# Reading a minibinder's interface with TusB

The target, sulfurtransferase complex subunit TusB: MGSVGFLVTKSPSELSFKTFLDLLDIWCEEYLKVYLISNGIYAAMEGNRYSHTIREISRTGNVFARKEDLMARGITREMLIDGVEVLEGLDRVVVDIMENLDMVFTF

The starting design, an 82-residue minibinder: QNRFYKEKNGIGVIFSGPSDAPVSQEKLRSLEEQFAIAFRRAKSSDKKAKKEGAKAFQELLKKHGDNVSVATVVVKVLVLNQ

Predicted starting complex, target first:
């Protein structure tokens, strides 16, 4: 079985965000990577409508929020769900998309 | 290594090494239905149906997901079942 990743640019308020979570749930028993960038970083914040779900999947250290997008919006680490890792730049994301993940769904 | 991208209405998929072998319209319609049934089952509140739907979706992707036309069908299914 190949590895699957998720690149999420849309916020929890957008229609496709629920579809992302529904698709993610299909691989709930597998190693996943979830990259939250642009407006997707709002899913990393405590108190969003899906924060319980994001907290659950972040317990294995597989949810990343891009530092530059957080900084641009004035979001501090204290505002984030505990299990979310802060990622500097996009280099790791690009390497994973190009070399390590068989399939990446984008939202 | 080549990466391909298919997208519709803001939902997309990036995948490697895709096959562009022709797939008949009849086969594509059959796969569309199979993917849609699996996805809807994976969203079921019934734990058995949910598990079966998730497994079926994964197996369909493993078998067919490296084909360009099938990847387009998968994106369509995700959009239509939002």
């Amino acid at each position: 079985m190949g590895s699957v990743g998720f690149l999420v640019t849309k916020s929890p308020s957008e229609l496709s965000f629920k579809t992302f979570l529904d698709l993610l749930d299909i691989w709930c028993e597998e190693y996943l990577k979830v990259y939250l960038i642009s407006n997707g970083i709002y899913a990393a914040m405590e108190g969003n409508r899906y924060s319980h779900t994001i907290r659950e999947i972040s317990r294995t250290g597989n949810v990343f929020a891009r530092k530059e997008d957080l900084m641009a919006r004035g979001i501090t680490r204290e505002m984030l769900i505990d299990g979310v890792e802060v990622l500097e730049g996009l280099d790791r994301v690009v390497v994973d998309i190009m070399e390590n993940l068989d399939m990446v769904f984008t939202f | 290594q080549n990466r391909f991208y298919k997208e519709k209405n803001g939902i997309g998929v990036i995948f490697s090494g895709p096959s562009d072998a022709p797939v008949s319209q009849e086969k594509l319609r059959s796969l569309e239905e199979q993917f849609a049934i699996a996805f809807r089952r994976a969203k079921s509140s019934d734990k058995k149906a949910k598990k079966e739907g998730a497994k079926a979706f994964q197996e369909l992707l493993k078998k067919h997901g490296d084909n360009v036309s099938v990847a387009t069908v998968v994106v369509k299914v995700l959009v239509l079942n939002q």

The site has two main parts. The binder's second strand pairs with a target strand at Val104 and Thr106, while the binder's helices cover a target helix bearing Asp22, Leu23, Ile26 and Trp27. All structures and binding effects here are computed, not measured.

Each mutant is made from, and compared with, the best design so far, called the working design.

## 1. Phe39Arg + Gln82Trp

Problem: Does Phe39Arg + Gln82Trp strengthen, weaken or preserve binding?

Solution: It greatly weakens predicted binding. Phe39, on the binder's first helix, normally rests against target Asp22, Leu23 and Ile26, and terminal Gln82 against target Leu15, Ser16 and Thr19. The mutant cannot be placed reliably, and the damage cannot be assigned to either change alone.

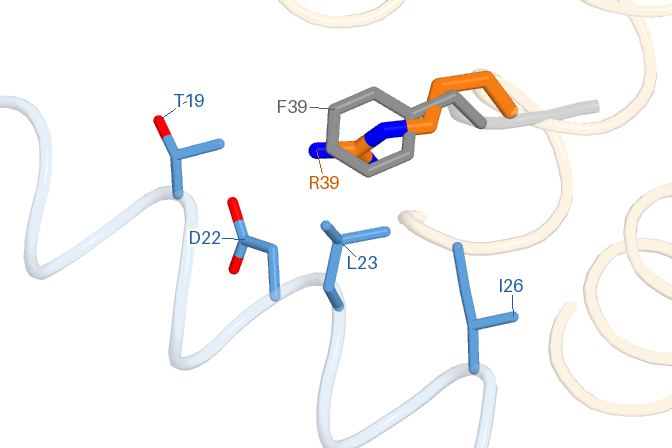
Phe39Arg, with the old side chain in gray, the new one in orange, and target Thr19, Asp22, Leu23 and Ile26 in blue. Each close-up shows one of several predicted models, with close polar atoms joined by dashes; the discussion ignores those that don't recur across predictions.

## 2. Gly12Tyr

Problem: Is Gly12Tyr positive, negative or null for affinity?

Solution: Strongly negative, by prediction. This second-strand position keeps its backbone pairing with target Thr106 but trades another hydrogen bond there for packing. Binder Arg3 also loses its hold on target Ile97 and Met98, suggesting that the ring disturbs how the strands sit.

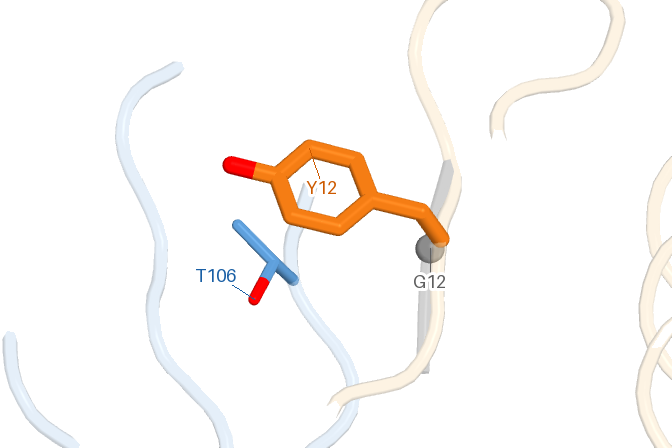
Gly12Tyr beside target Thr106.

## 3. Phe57Val

Problem: Does Phe57Val cost us any binding?

Solution: No, modelled binding holds. On the binder's second helix, phenylalanine reaches target Leu23, Ile26 and Trp27, whereas valine reaches only Ile26. New contacts elsewhere, including a hydrogen bond from binder Asn81 to target Thr19, may compensate. The working design keeps Phe57.

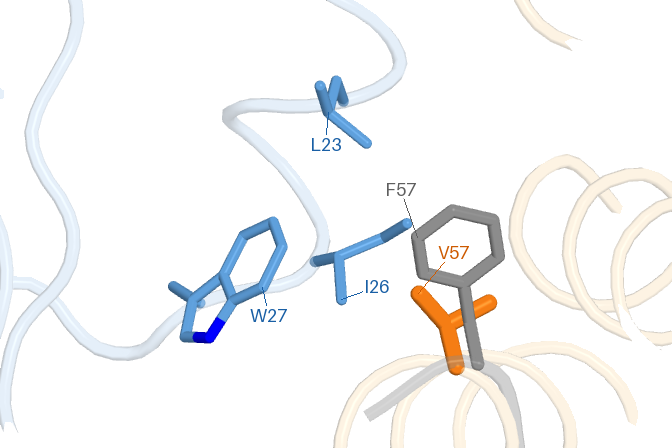
Phe57Val with target Leu23, Ile26 and Trp27.

## 4. Val13Trp

Problem: Does Val13Trp weaken or strengthen the binder's grip?

Solution: The predicted grip is far weaker. Either side chain lies against target Met103 and Phe105, but with tryptophan in the binder's second strand, Gly10, Ile11 and Phe39 each lose a contact. The bulky ring probably shifts the fit, and polar contacts gained elsewhere do not make up for it.

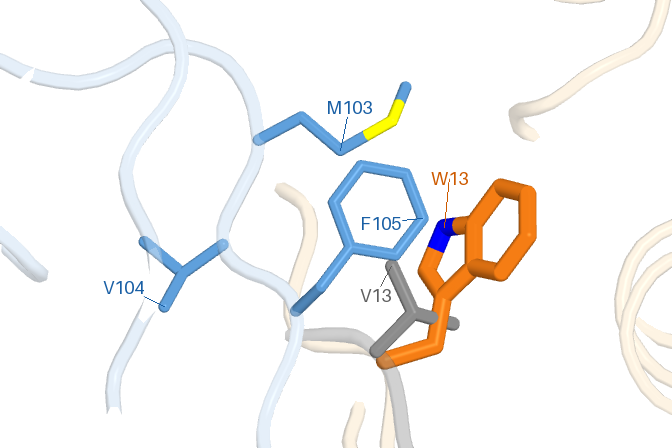
Val13Trp with target Met103, Val104 and Phe105.

## 5. Phe39Val

Problem: Is Phe39Val a favourable change for binding?

Solution: No, it is computed to be very unfavourable. Valine makes no lasting contact where the ring covered target Asp22, Leu23 and Ile26. It seems too short to bridge the helices, and its branched shape is also a poor fit for a helical backbone.

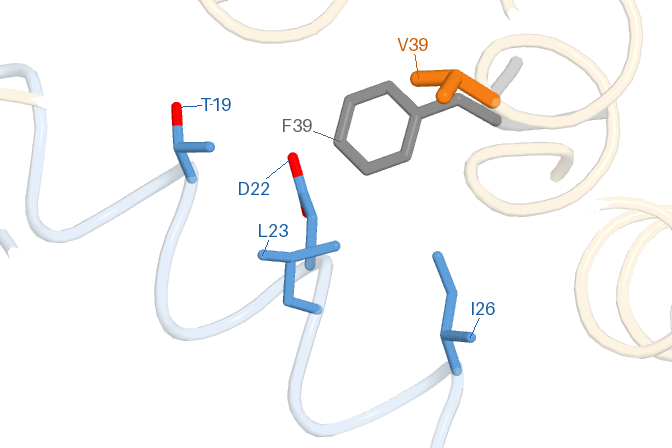
Phe39Val with target Thr19, Asp22, Leu23 and Ile26.

## 6. Ser16Arg + Gln58Lys

Problem: In which direction does Ser16Arg + Gln58Lys push binding?

Solution: Upward, in the prediction, and both changes enter the working design. On the binder's second strand, Ser16 only grazes target Asp102. Arginine adds a salt bridge and backbone pairing there, plus a hydrogen bond to target Glu99's backbone.

On the second helix, Lys58 keeps glutamine's contacts with target Ile26 and Trp27 and adds a salt bridge to Glu30. Both changes bring positive charge to acidic spots, and either could account for the gain.

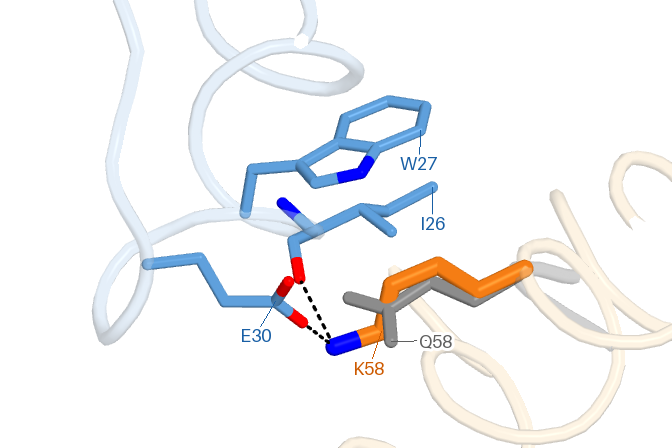
Gln58Lys with target Ile26, Trp27 and Glu30.

## 7. Lys43Tyr + Lys58Ile

Problem: Is binding strengthened, weakened or preserved by Lys43Tyr + Lys58Ile?

Solution: Greatly weakened, by the computed estimate. Tyr43, on the first helix, still touches target Asp22. Ile58 still meets target Ile26 and Trp27 but forfeits the Glu30 salt bridge and a hydrogen bond to Ile26's backbone. Removing two positive charges near acidic residues plausibly hurts, though their shares are unknown.

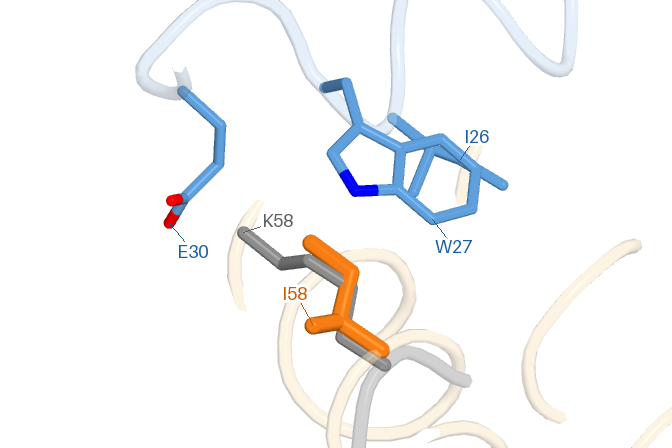
Lys58Ile with target Ile26, Trp27 and Glu30.

## 8. Phe57Arg

Problem: How does Phe57Arg rate for affinity: positive, negative or null?

Solution: The prediction is strongly negative. No trustworthy bound arrangement emerges, so arginine's contacts are unknown. Since the smaller valine is tolerated, the likely trouble is putting a charge against hydrophobic target Leu23, Ile26 and Trp27.

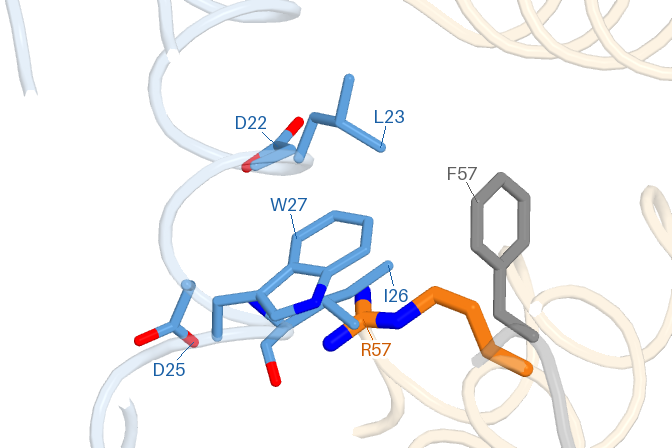
Phe57Arg laid onto the earlier design's pose, with target Asp22, Leu23, Asp25, Ile26 and Trp27.

## 9. Arg16Lys

Problem: Does Arg16Lys cost anything in binding?

Solution: No real cost is predicted. Lysine only brushes target Asp102, giving up the salt bridge and arginine's hydrogen bonds, so those links appear dispensable. This hints that Lys58 matters more in mutant 6, without proving it. Arg16 stays.

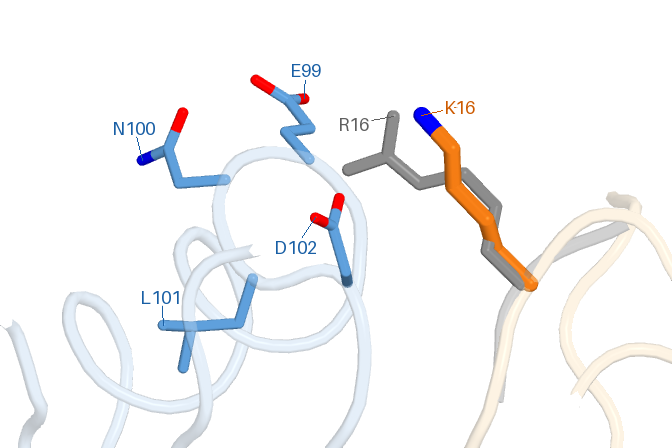
Arg16Lys with target Glu99, Asn100, Leu101 and Asp102.

## 10. Ala54Ile

Problem: Does Ala54Ile loosen or tighten the grip?

Solution: It loosens the modelled grip. Both residues sit against target Ile26 from the binder's second helix, so the contacts do not explain the drop. Alanine may already fill the available space.

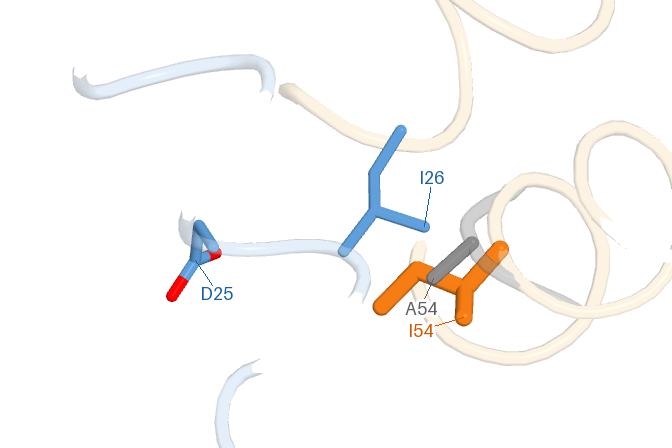
Ala54Ile with target Asp25 and Ile26.

## 11. Lys62Phe

Problem: Would Lys62Phe be favourable for binding?

Solution: No, the prediction is unfavourable. Lysine, on the second helix, hardly reaches target Met1, while phenylalanine settles against it. Binder Phe15 and Leu61 also gain packing, on target Met103 and Phe105 respectively. These added contacts leave the decline unexplained.

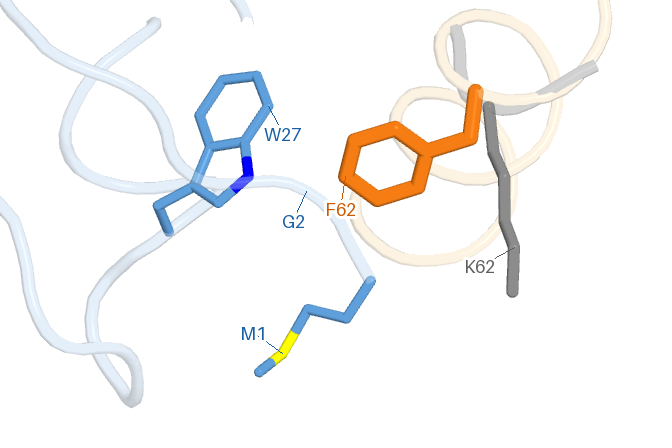
Lys62Phe with target Met1, Gly2 and Trp27.

## 12. Phe39Ala

Problem: Which way does Phe39Ala move binding?

Solution: Downward, as computed. Like valine, alanine loses the packing against target Asp22, Leu23 and Ile26, and a new salt bridge from binder Lys43 to Asp22 does not rescue it. Alanine suits helices well, which points to the missing ring as the shared problem.

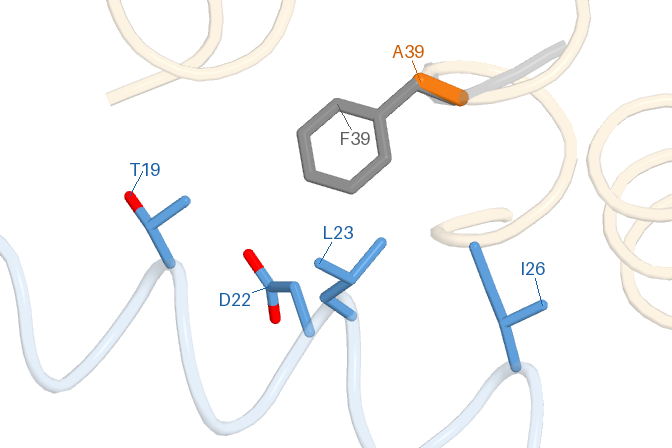
Phe39Ala with target Thr19, Asp22, Leu23 and Ile26.

## 13. Arg3Leu

Problem: Should we expect Arg3Leu to strengthen, weaken or preserve binding?

Solution: It strengthens predicted binding, and Leu3 joins the working design. On the binder's first strand, arginine hydrogen-bonds to the target backbone at Ile97, Leu101 and Asp102 and touches Met98. Leucine instead nestles against Ile97 and Met98, while binder Arg16 picks up hydrogen bonds to their backbones. The gain may come from matching a hydrophobic patch while another residue satisfies its polar groups.

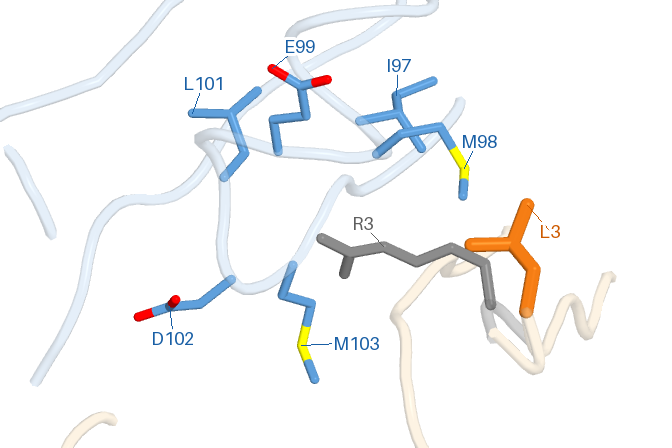
Arg3Leu with the target segment from Ile97 to Met103, including Met98 and Asp102.

## 14. Gly10Tyr + Phe57Tyr

Problem: Is Gly10Tyr + Phe57Tyr positive, negative or null for affinity?

Solution: Null, by prediction, so neither change is kept. In a binder loop, Tyr10 replaces a backbone hydrogen bond to target Lys10 with packing. Tyr57 covers target Leu23, Ile26 and Trp27 as phenylalanine does, consistent with their similar rings.

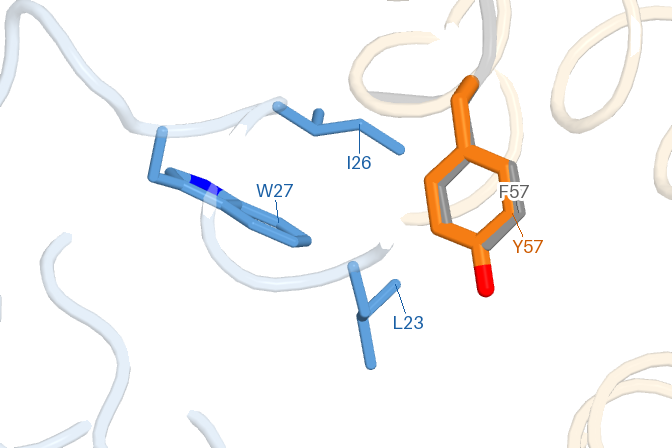
Phe57Tyr with target Leu23, Ile26 and Trp27.

## 15. Gly10Phe

Problem: Is there a binding cost to Gly10Phe?

Solution: No, computed binding holds. Again a ring leans on target Lys10 in place of the hydrogen bond, apparently an even trade. This loop seems to have room that binder position 12 lacks. Gly10 stays.

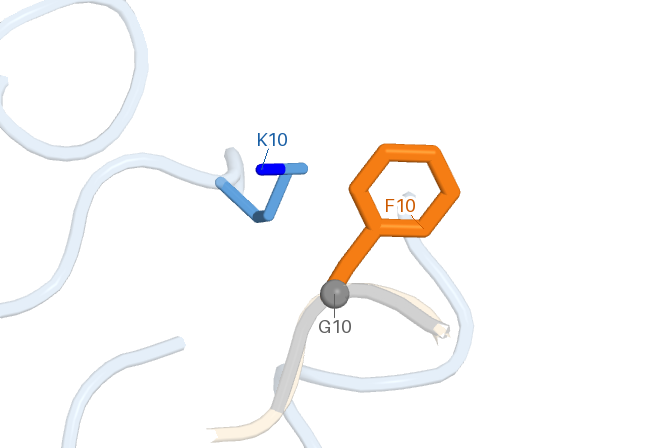
Gly10Phe beside target Lys10.

## 16. Arg16Phe

Problem: Does Arg16Phe weaken or strengthen the grip?

Solution: Neither, as the predicted grip is essentially unchanged. Phenylalanine keeps contact with target Met98 but drops the hydrogen bonds to the backbones of Ile97, Met98 and Leu101, and binder Leu3 loses its packing. The contacts do not explain why this costs so little. The working design retains Arg16.

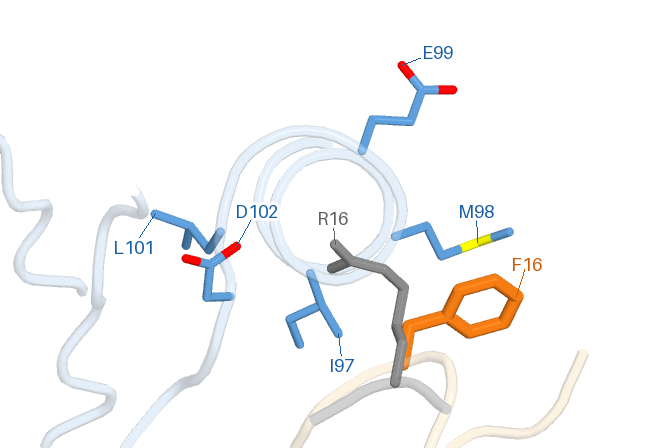
Arg16Phe with target Ile97, Met98, Glu99, Leu101 and Asp102.

## 17. Gln82Tyr

Problem: Does Gln82Tyr count as a favourable change?

Solution: It is neutral for modelled binding and is not kept. The binder's last residue lets go of target Leu15, Ser16 and Thr19, while its neighbour Asn81 gains packing and a hydrogen bond with Thr19, perhaps offsetting the loss.

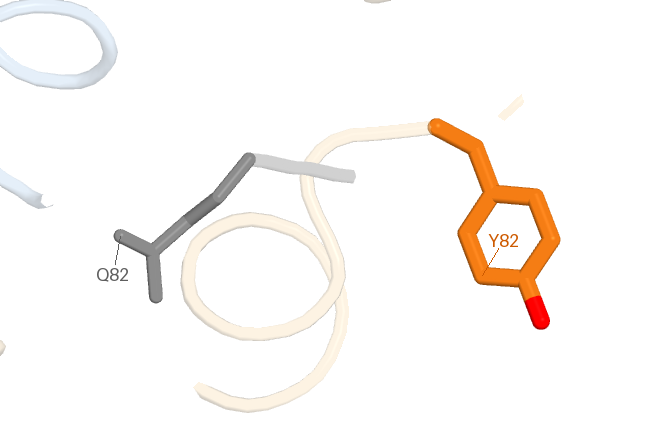
Gln82Tyr, with the old binder laid onto the new pose and no target residue close enough to draw.

## 18. Gly12Tyr + Ala54Phe

Problem: In which direction does Gly12Tyr + Ala54Phe push binding?

Solution: Sharply downward, by prediction. Small binder residues facing target Thr106 and Ile26 both become rings, and the complex can no longer be modelled with confidence. Crowding would fit mutants 2 and 10, although Ala54Phe's own effect is not isolated.

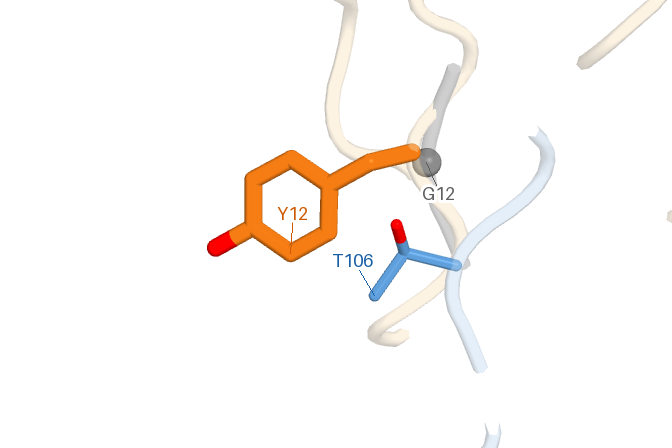
Gly12Tyr with target Thr106.

## 19. Phe15Val

Problem: Does Phe15Val strengthen, weaken or preserve binding?

Solution: It strengthens binding, by the computed estimate, and Val15 enters the working design. Phenylalanine rests on target Met103, whereas valine only skims Asp102 and Met103. Its neighbours adjust: binder Ile14 gains packing on target Val104, and binder Arg16 exchanges hydrogen bonds to target Ile97 and Met98 for backbone pairing with Asp102 and contact with Glu99. Valine favours strands, so it may help this one lie better along the target.

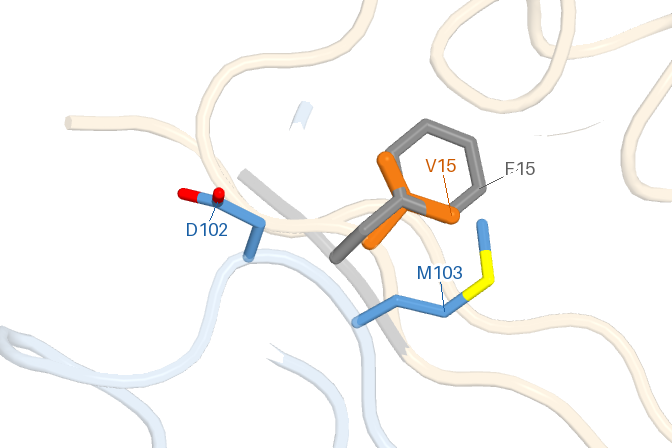
Phe15Val with target Asp102 and Met103.

## What TusB wants from a binder

The best design is mutant 19, which carries Arg3Leu + Phe15Val + Ser16Arg + Gln58Lys. It is predicted to bind far better than the start, with a confidently modelled interface.

Its sequence: QNLFYKEKNGIGVIVRGPSDAPVSQEKLRSLEEQFAIAFRRAKSSDKKAKKEGAKAFKELLKKHGDNVSVATVVVKVLVLNQ

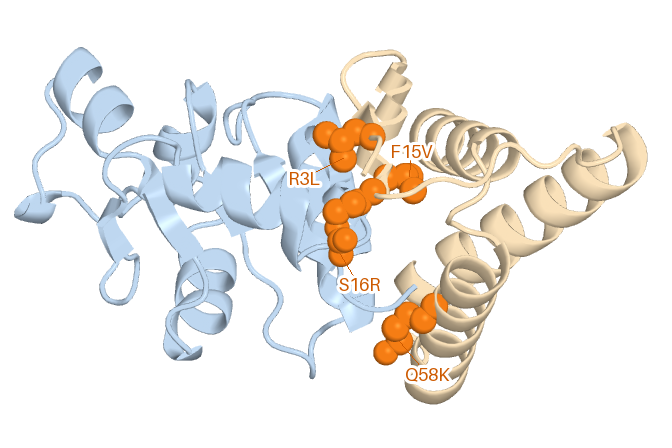
The final complex, with the target in pale blue, the binder in pale orange and side chains that differ from the start as orange spheres.

Along the target strand, the predictions favour backbone pairing through binder positions 12, 14 and 16, with glycine at 12 and compact valines at 13 and 15. Nearby, they prefer leucine to arginine at binder position 3, against target Ile97 and Met98.

Over the target helix, they favour a binder with a large hydrophobic ring at 39, a small residue at 54 and an uncharged, largely hydrophobic one at 57. Lysine at 58, facing target Glu30, looks useful, though it is only ever changed alongside another residue. Binder positions 10, 16 and 82 are more forgiving.

The predictions argue against adding bulk at binder positions 12, 13 or 54, shrinking Phe39, placing arginine at 57 or phenylalanine at 62, and removing Lys43 and Lys58 together.